# Review of minibinder designs against MoaE

The target is the molybdenum cofactor biosynthesis protein MoaE from Actinomycetes.

Target sequence: MNLVERSEVTETTLDTASLRAAVTAADAGAVVVFEGVVRDHDPEATGQVTGLEYTAHPDATTFLREIIAEANTEVHNELDHGPLPVRVVAAHRIGHLEVGDTALFVAVSAAHRQEAFAVCSNVVEEIKARVPIWKLQFGAEGSTWVGI

Starting minibinder sequence: MNSAEKFFKVVFTKVLGREVKNVRVEPLNDGTLFRVIIDGELYLLEIEKKKIGVYSFKLRNLKTGRTWRLKLKKQ

Computed backbone of the complex, before any changes:
């Protein structure tokens, strides 16, 4: 099974160097990193959208930890050792983010590149499918309705 | 509070700009219209799926008629 070195949902800037270091190991010959970066998402100009932010279910960290522990892969030493560990970190930033900020950081280390790529891809897809983190865009507040 | 109500508490705290302590959500149909009680006040919530992972929420205070809109986009 995967070793979950860190899993966090936080309102603070991700410490990607520390997260990356957490999967470093002498028995890990491959490391794969995914960064989900906030890209060009302009607020609408005229009072219709008043904010952009990421918000999470209060239990999101638990969902995240379980997903990365369950990510389906096997790491094998094909000579004569048992399976070598796959190490995983994942962190998602929430709250107010700007274009260029890292919203999601995933790092995976494994003995070989195929396992590292496979687990990283699986983890990223499962996070996007299952972790309840949403980008919120707010409209103008407080009007009686006019013109959907 | 169930899991959905916990999430709505967080979302509505941000929408209303004040701390929300209690949320109760009761469906009025098959998933697009809800009676919502937020700290004892009655609201109507309309949820429209725009596409996979993108939802539009319209929250209306039934006493004051005040309306808030937000879009939720899955990260």
């Amino acid at each position: 099974m995967n070793l979950v070195e860190r899993s966090e949902v936080t309102e603070t800037t991700l410490d990607t160097a520390s997260l990356r270091a957490a999967v470093t190991a002498a028995d890990a010959g491959a490391v794969v990193v995914f960064e989900g970066v906030v890209r060009d998402h302009d607020p609408e100009a005229t009072g219709q959208v008043t904010g952009l932010e990421y918000t999470a279910h209060p239990d999101a960290t638990t969902f995240l930890r379980e997903i990365i522990a369950e990510a389906n892969t096997e790491v094998h030493n094909e000579l004569d050792h048992g399976p070598l560990p796959v190490r995983v970190v994942a962190a998602h930033r929430i709250g107010h983010l700007e274009v260029g900020d890292t919203a999601l950081f995933v790092a995976v280390s494994a003995a070989h590149r195929q396992e590292a790529f496979a687990v990283c891809s699986n983890v990223v897809e499962e996070i996007k499918a299952r972790v309840p983190i949403w980008k919120l865009q707010f409209g103008a507040e407080g009007s009686t309705w006019v013109g959907i | 509070m169930n899991s959905a109500e916990k999430f709505f508490k967080v979302v509505f705290t941000k929408v209303l700009g004040r701390e929300v302590k209690n949320v109760r959500v009761e469906p009025l149909n098959d998933g697009t219209l809800f009676r919502v009680i937020i700290d004892g006040e009655l609201y109507l919530l309309e949820i429209e799926k725009k596409k996979i992972g993108v939802y539009s929420f319209k929250l209306r205070n039934l006493k004051t008629g005040r309306t808030w809109r937000l879009k939720l986009k899955k990260q």

Every structure and effect described here comes from computational prediction, not from measurement.

## Design 1: lysine 14 to glutamate, tyrosine 55 to tryptophan

After these edits, in the binder's first helix and fourth strand respectively, predicted affinity is lower than for the starting design, which remains the current lead. Neither binder can be placed reliably on the target, so contacts cannot explain the difference.

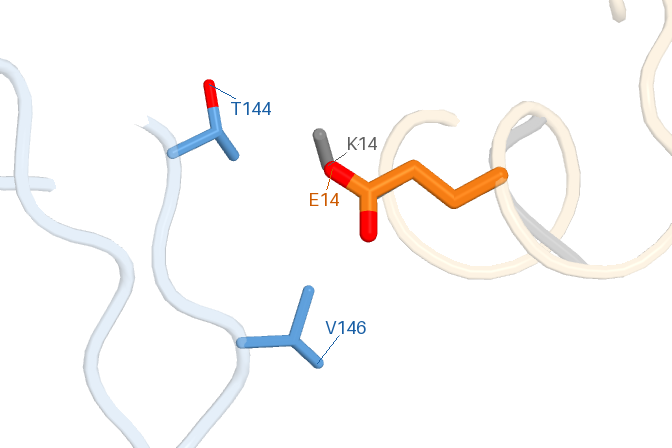
Lysine 14 to glutamate near target Thr144 and Val146, with the old binder laid onto the new pose, the old side chain gray, the new one orange and target residues blue. Each close-up shows one of several predicted models, with close polar atoms joined by dashes; the description keeps to bonds found in a majority of the models.

## Design 2: leucine 70 to phenylalanine

After leucine 70 to phenylalanine, the binder shows a large predicted gain in affinity and becomes the current lead. It now takes a well-defined position, with Phe70, on its fifth strand, resting against target Leu136 and Phe138. The larger aromatic side chain probably covers this hydrophobic patch better than leucine does.

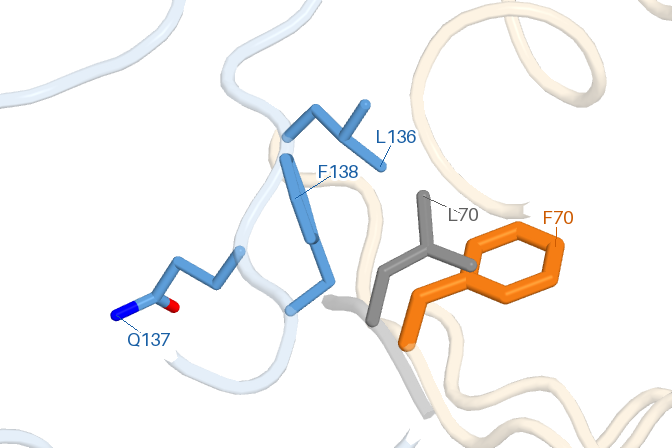
Leucine 70 to phenylalanine, with target Leu136, Gln137 and Phe138.

## Design 3: lysine 74 to leucine

With lysine 74 to leucine, predicted affinity falls sharply. In the current lead, this fifth-strand lysine lies against target Trp134 and hydrogen bonds to the backbone of target Val131. A leucine side chain cannot donate that bond, which may be why the variant has no dependable placement.

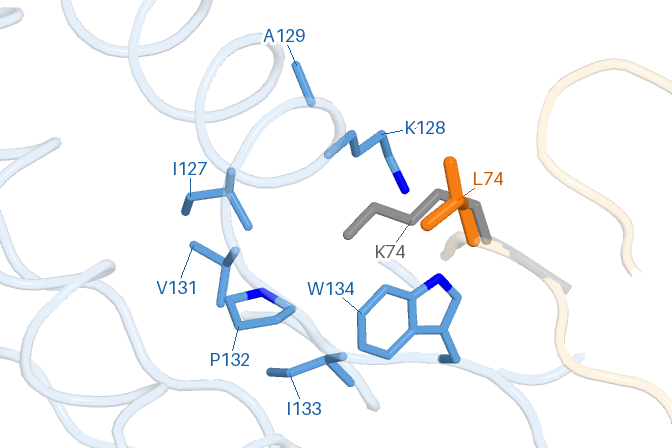
Lysine 74 to leucine, with target Lys128, Val131 and Trp134.

## Design 4: valine 10 to phenylalanine, lysine 73 to isoleucine

This design is predicted to underperform the current lead. Binder Ile73 keeps the backbone pairing with target Lys135 but gives up salt bridges to target Asp42 and Glu44. On the helix, Phe10 touches target Thr55 but no longer Pro58, while binder Ser3 and Lys6 lose contact with target His57 and Pro58 respectively. The bulky ring may displace the helix, though neither edit is isolated.

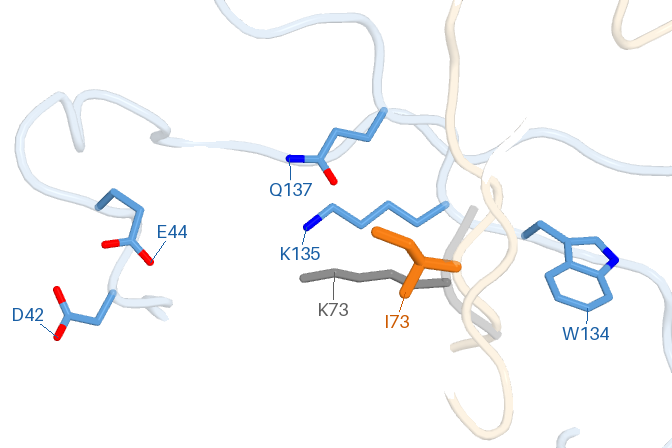
Lysine 73 to isoleucine, with target Asp42, Glu44 and Lys135.

## Design 5: lysine 6 to isoleucine, arginine 66 to methionine, leucine 72 to phenylalanine

These edits are expected to make a far looser binder. In the current lead, Lys6 forms a salt bridge with target Asp59, Arg66 grazes target Ser143, and Leu72 sits against target Trp134 and Leu136. The variant has no reliable placement; a lost charge pair or crowding at position 72 could each contribute.

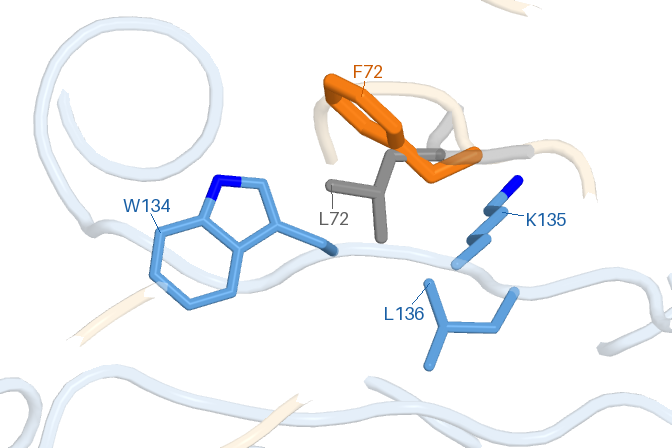
Leucine 72 to phenylalanine, with target Trp134, Lys135 and Leu136.

## Design 6: valine 11 to histidine

Edited from valine 11 to histidine, the binder is predicted to bind less strongly. The helix valine only brushes target Thr55 and Leu136, whereas histidine hydrogen bonds to Thr55 and also reaches target Trp134. However, binder Phe7 loses its hold on target Thr55, Ala56 and His57, suggesting that the new contacts come at a more useful neighbor's expense.

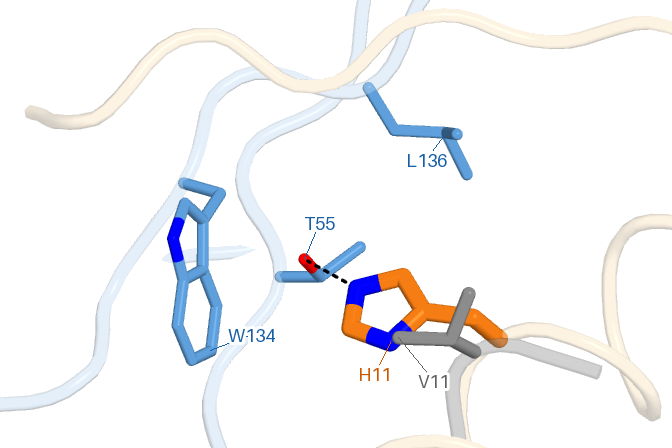
Valine 11 to histidine, with target Thr55, Trp134 and Leu136.

## Design 7: lysine 74 to leucine, glutamine 75 to methionine

After this pair of edits, predicted affinity is far lower, and the binding mode is uncertain. The new side chains cannot replace the hydrogen bonds from binder Lys74 to target Val131 and from binder Gln75 to target Tyr54. The leucine edit causes a large loss alone, so methionine's share is unknown.

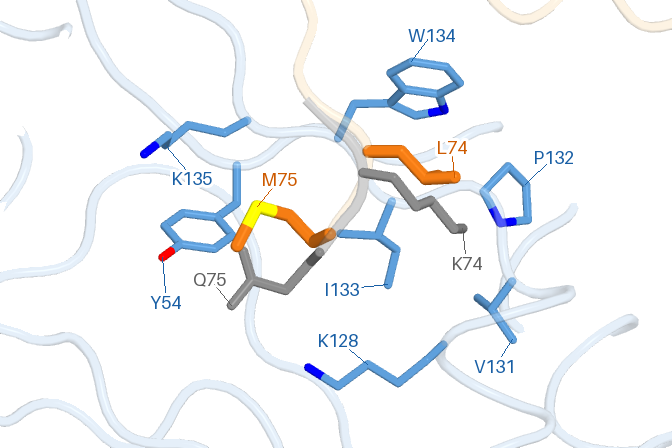
Glutamine 75 to methionine and lysine 74 to leucine, with target Tyr54, Val131 and Trp134.

## Design 8: glutamine 75 to lysine

After glutamine 75 to lysine, the binder shows a predicted loss in affinity relative to the current lead. Its terminal residue still hydrogen bonds to target Tyr54, but loses contact with target Lys135 and a backbone hydrogen bond to target Lys128. Binder Lys74 gains a bond to the Lys128 backbone. Another positive charge may be unwelcome beside these target lysines.

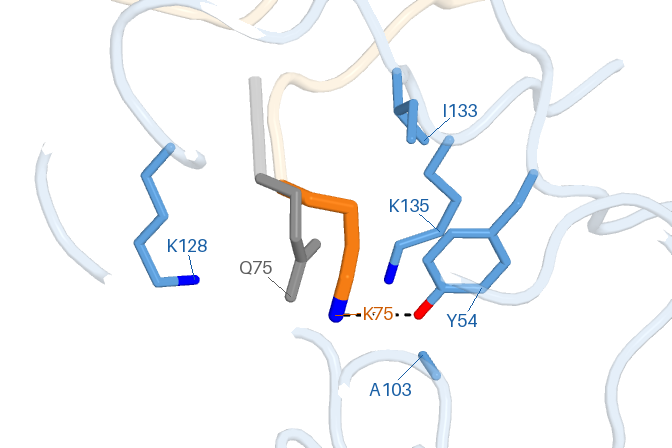
Glutamine 75 to lysine, with target Tyr54, Lys128 and Lys135.

## Design 9: lysine 6 to tyrosine, phenylalanine 70 to isoleucine, lysine 71 to alanine

With these edits, modelled affinity falls steeply and no trustworthy arrangement emerges. They remove the ring that meets target Leu136 and Phe138, along with the charges through which binder Lys6 and Lys71 pair with target Asp59 and Glu44. The loss cannot be assigned to any one edit.

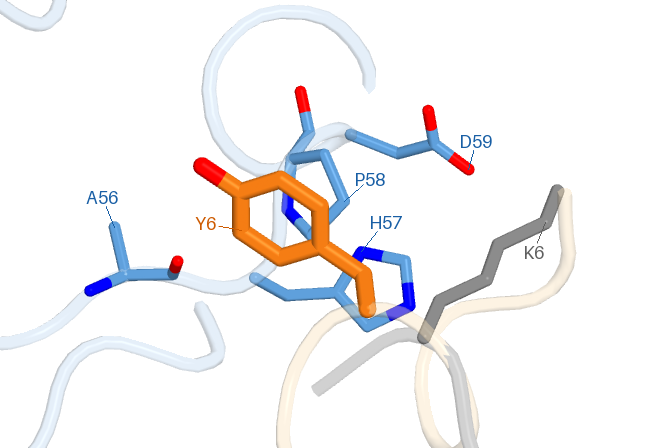
Lysine 6 to tyrosine, with the variant laid onto the earlier design's pose beside target His57, Pro58 and Asp59.

## Design 10: valine 11 to glutamine, leucine 72 to valine, lysine 74 to valine

This design is predicted to fall far short of the current lead, and its placement is unresolved. Binder Leu72 and Lys74 both touch target Trp134 in the current lead, and shorter valines may not reach it. Glutamine also puts a polar group where binder Val11 skims the hydrophobic target Leu136. These effects cannot be separated.

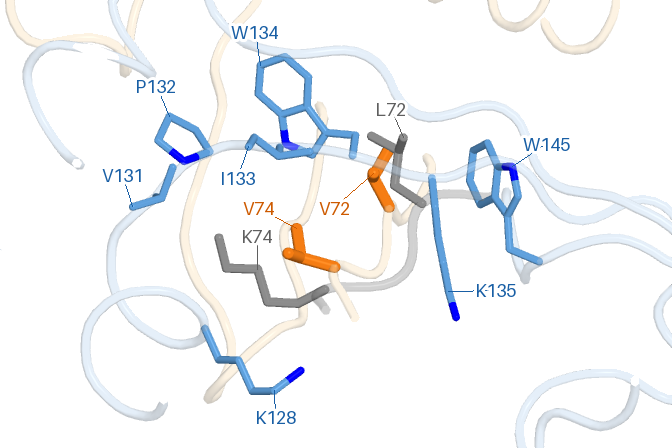
Lysine 74 to valine and leucine 72 to valine, with target Val131, Trp134 and Lys135.

## Design 11: phenylalanine 7 to tryptophan

Phenylalanine 7 to tryptophan is expected to give a looser binder. Either ring reaches from the helix to target Thr55, Ala56, His57 and Trp134, and the variant even adds a salt bridge between binder Lys51 and target Glu44. The contacts do not explain the loss.

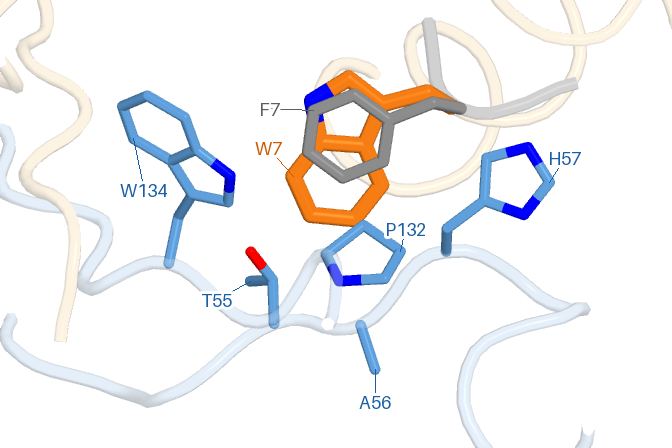
Phenylalanine 7 to tryptophan, with target Thr55, Ala56, His57 and Trp134.

## Design 12: lysine 6 to tyrosine, leucine 72 to alanine

Edited this way, the binder is predicted to bind much less strongly, with no settled position. Tyrosine cannot reproduce the salt bridge to target Asp59, and alanine removes most of the side chain that meets target Trp134 and Leu136. Either or both could be responsible.

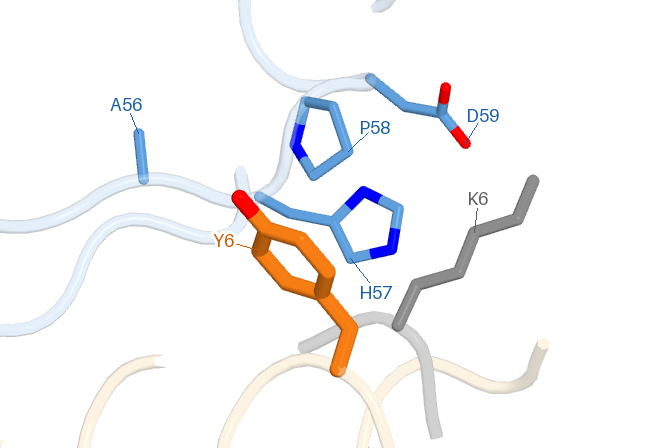
Lysine 6 to tyrosine, with target His57, Pro58 and Asp59.

## Design 13: valine 11 to histidine, valine 15 to threonine, lysine 74 to tyrosine

After these edits, computed affinity is far lower and the complex is poorly defined. Histidine at binder position 11 is already unfavorable alone. Threonine adds a hydroxyl where the helix meets target Leu136, and tyrosine removes the amine that bonds to target Val131, so several penalties may combine.

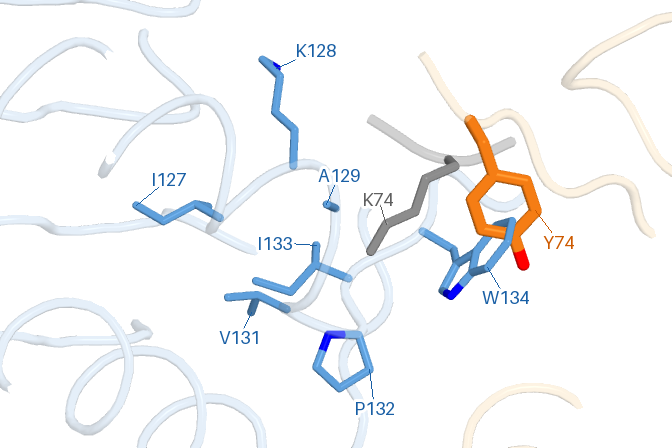
Lysine 74 to tyrosine, with the variant laid onto the earlier design's pose beside target Lys128, Val131 and Trp134.

## Design 14: lysine 6 to asparagine, leucine 72 to methionine

After both edits, the binder shows a large predicted loss in affinity and cannot be placed with confidence. Asparagine lacks the charge that pairs with target Asp59. Methionine stays hydrophobic but may fit target Trp134 and Leu136 less well than branched leucine. Neither explanation is tested alone.

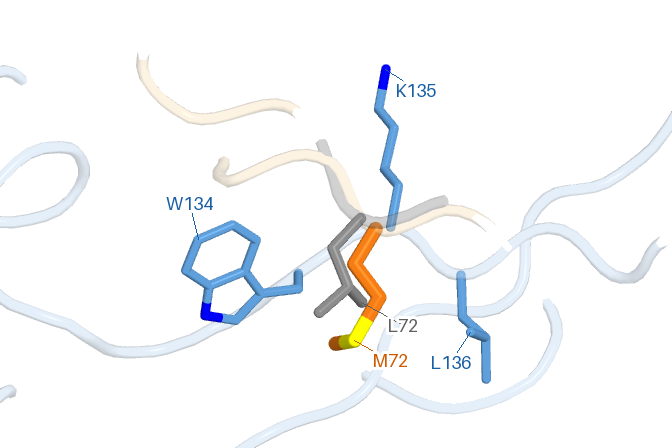
Leucine 72 to methionine, with target Trp134, Lys135 and Leu136.

## Design 15: valine 11 to leucine, phenylalanine 70 to valine

With these edits, predicted affinity falls. Binder Leu11 settles against target Leu136, while binder Val15 loses that contact. Binder Val70 still meets target Leu136 and Phe138 but presumably covers less of them. This fits the earlier preference for phenylalanine over leucine, although the helix edit may also matter.

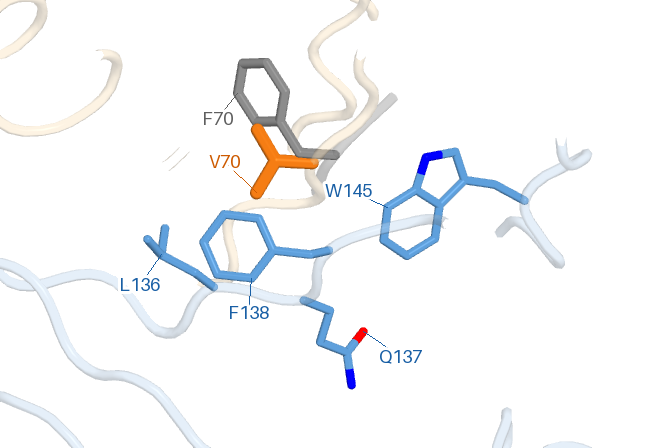
Phenylalanine 70 to valine, with target Leu136 and Phe138.

## Design 16: lysine 71 to glutamine

With lysine 71 to glutamine, the binder is predicted to perform about like the current lead, and the edit is not carried forward. The salt bridge to target Glu44 disappears while the backbone pairing with target Gln137 persists, suggesting that this charge pair contributes little.

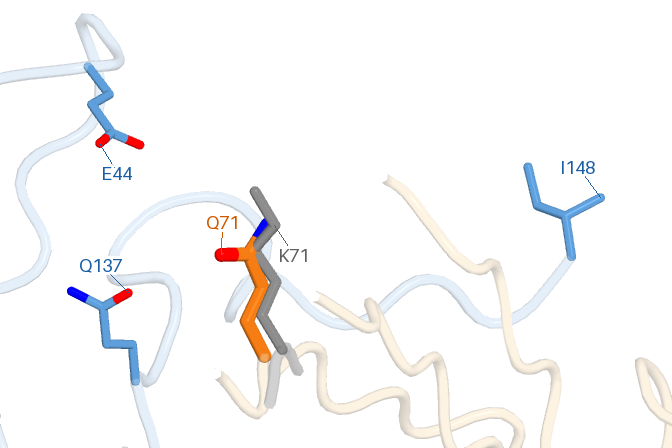
Lysine 71 to glutamine, with target Glu44 and Gln137.

## Design 17: lysine 73 to glutamate

Lysine 73 to glutamate is expected to make a tighter binder, which becomes the current lead. The residue loses its salt bridges to target Asp42 and Glu44 and its hydrogen bond to target Gln137, but stays against target Lys135 with the backbones paired. A negative charge may suit that neighbor better. Binder Lys74 also gains a bond to the backbone of target Lys128, though that bond appears in the weaker designs 4 and 8 too.

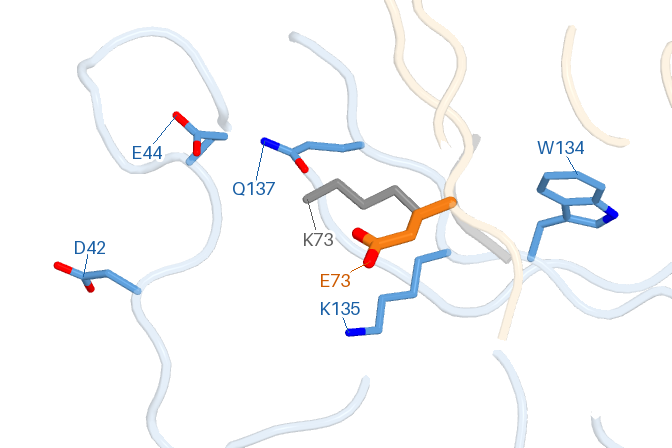
Lysine 73 to glutamate, with target Asp42, Glu44 and Lys135.

## Design 18: arginine 66 to lysine, lysine 71 to isoleucine

Given these edits, the binder is predicted to bind more strongly and becomes the current lead. Binder Ile71 keeps the backbone pairing with target Gln137 and adds hydrophobic contact with target Trp145. Binder Lys66 meets target Glu141, where arginine has no lasting contact. Binder Lys14 and Trp68 also reach target Phe138 and Glu141 respectively, and binder Thr67 pairs its backbone with target Gly142. Longer strand pairing plausibly helps, but the credit belongs to the edits jointly.

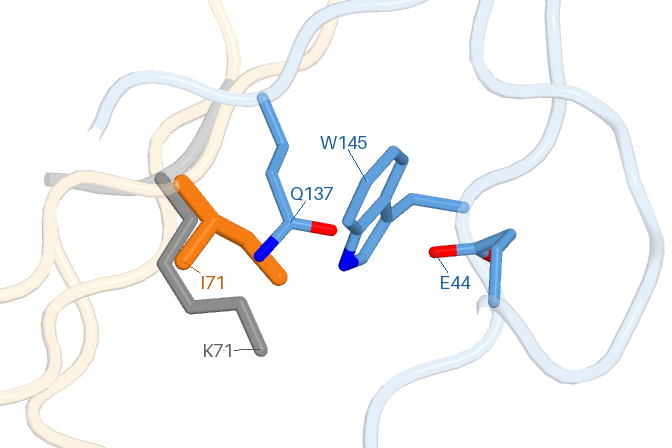
Lysine 71 to isoleucine, with target Glu44, Gln137 and Trp145.

## Design 19: serine 56 to tryptophan, threonine 67 to histidine, glutamine 75 to isoleucine

After these edits, predicted affinity is higher, and all three are kept. On the binder's fourth strand, Trp56 replaces a serine with no stable target contact and spreads across target Glu44, Ala45 and Trp145 through Gly147. Binder His67 keeps the backbone bond to target Gly142 and now rests against it. Binder Ile75 lies against target Tyr54 and Ile133 and bonds through its backbone to target Lys128, where glutamine makes only glancing contact in design 18. Added buried surface probably helps, though no edit is isolated.

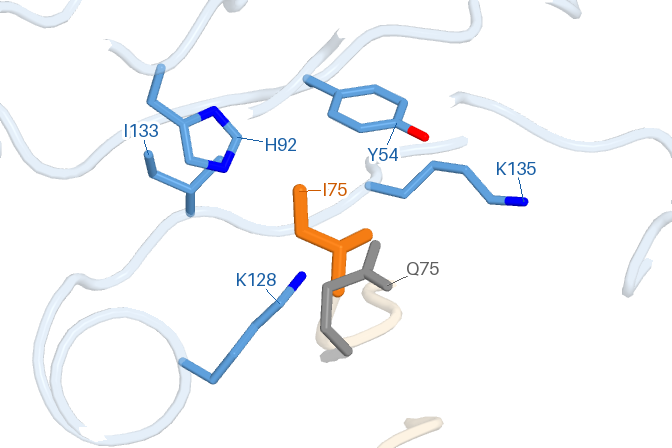
Glutamine 75 to isoleucine, with target Tyr54, Lys128 and Ile133.

## The resulting design and the target's preferences

Design 19 is the best overall, with predicted binding far stronger than the start. It combines the edits of designs 2, 17, 18 and 19.

Final sequence: MNSAEKFFKVVFTKVLGREVKNVRVEPLNDGTLFRVIIDGELYLLEIEKKKIGVYWFKLRNLKTGKHWRFILEKI

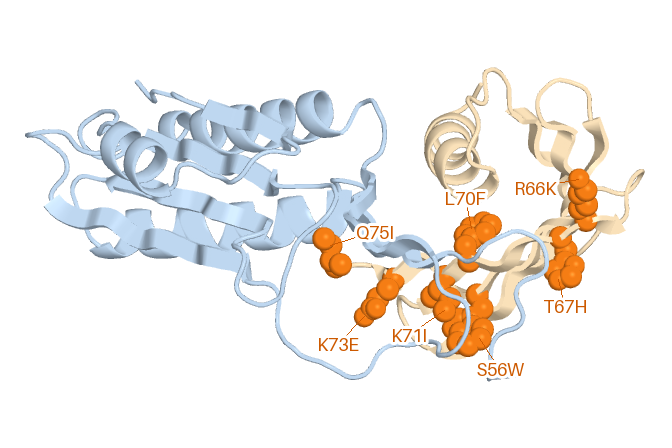
The whole final complex, with the target pale blue, the binder pale orange and side chains that differ from the start as orange spheres.

The predictions favor a binder strand that pairs along the target's backbone, joining binder positions 67, 69, 71 and 73 to target Gly142, Gly139, Gln137 and Lys135. On one face, binder Phe70 and Leu72 cover target Trp134, Leu136 and Phe138, while binder Lys74 combines contact with Trp134 and a hydrogen bond to the target backbone. Phe70 and Lys74 have the strongest support from single edits. On the other face, glutamate is favored over lysine at 73, and in the final model it forms a salt bridge with target Lys135 despite lying near target Glu44.

Around that strand, the favored design adds nonpolar surface, with binder Trp56 and Ile71 against target Trp145 and binder Ile75 against target Tyr54, each supported only in combination. Its helix sets Phe7 and small valines at 10, 11 and 15 against the target's Thr55 to Pro58 stretch and hydrophobic patch, while binder Lys6 and Lys14 pair with target Asp59 and Glu53.

The predictions argue against tryptophan at binder position 7, histidine at 11, smaller aliphatic side chains at 70, replacing Lys74, and lysine at 75. Binder Lys6 and Leu72 are prudent to keep, since every design that changes either is predicted to be far weaker, although neither is edited alone.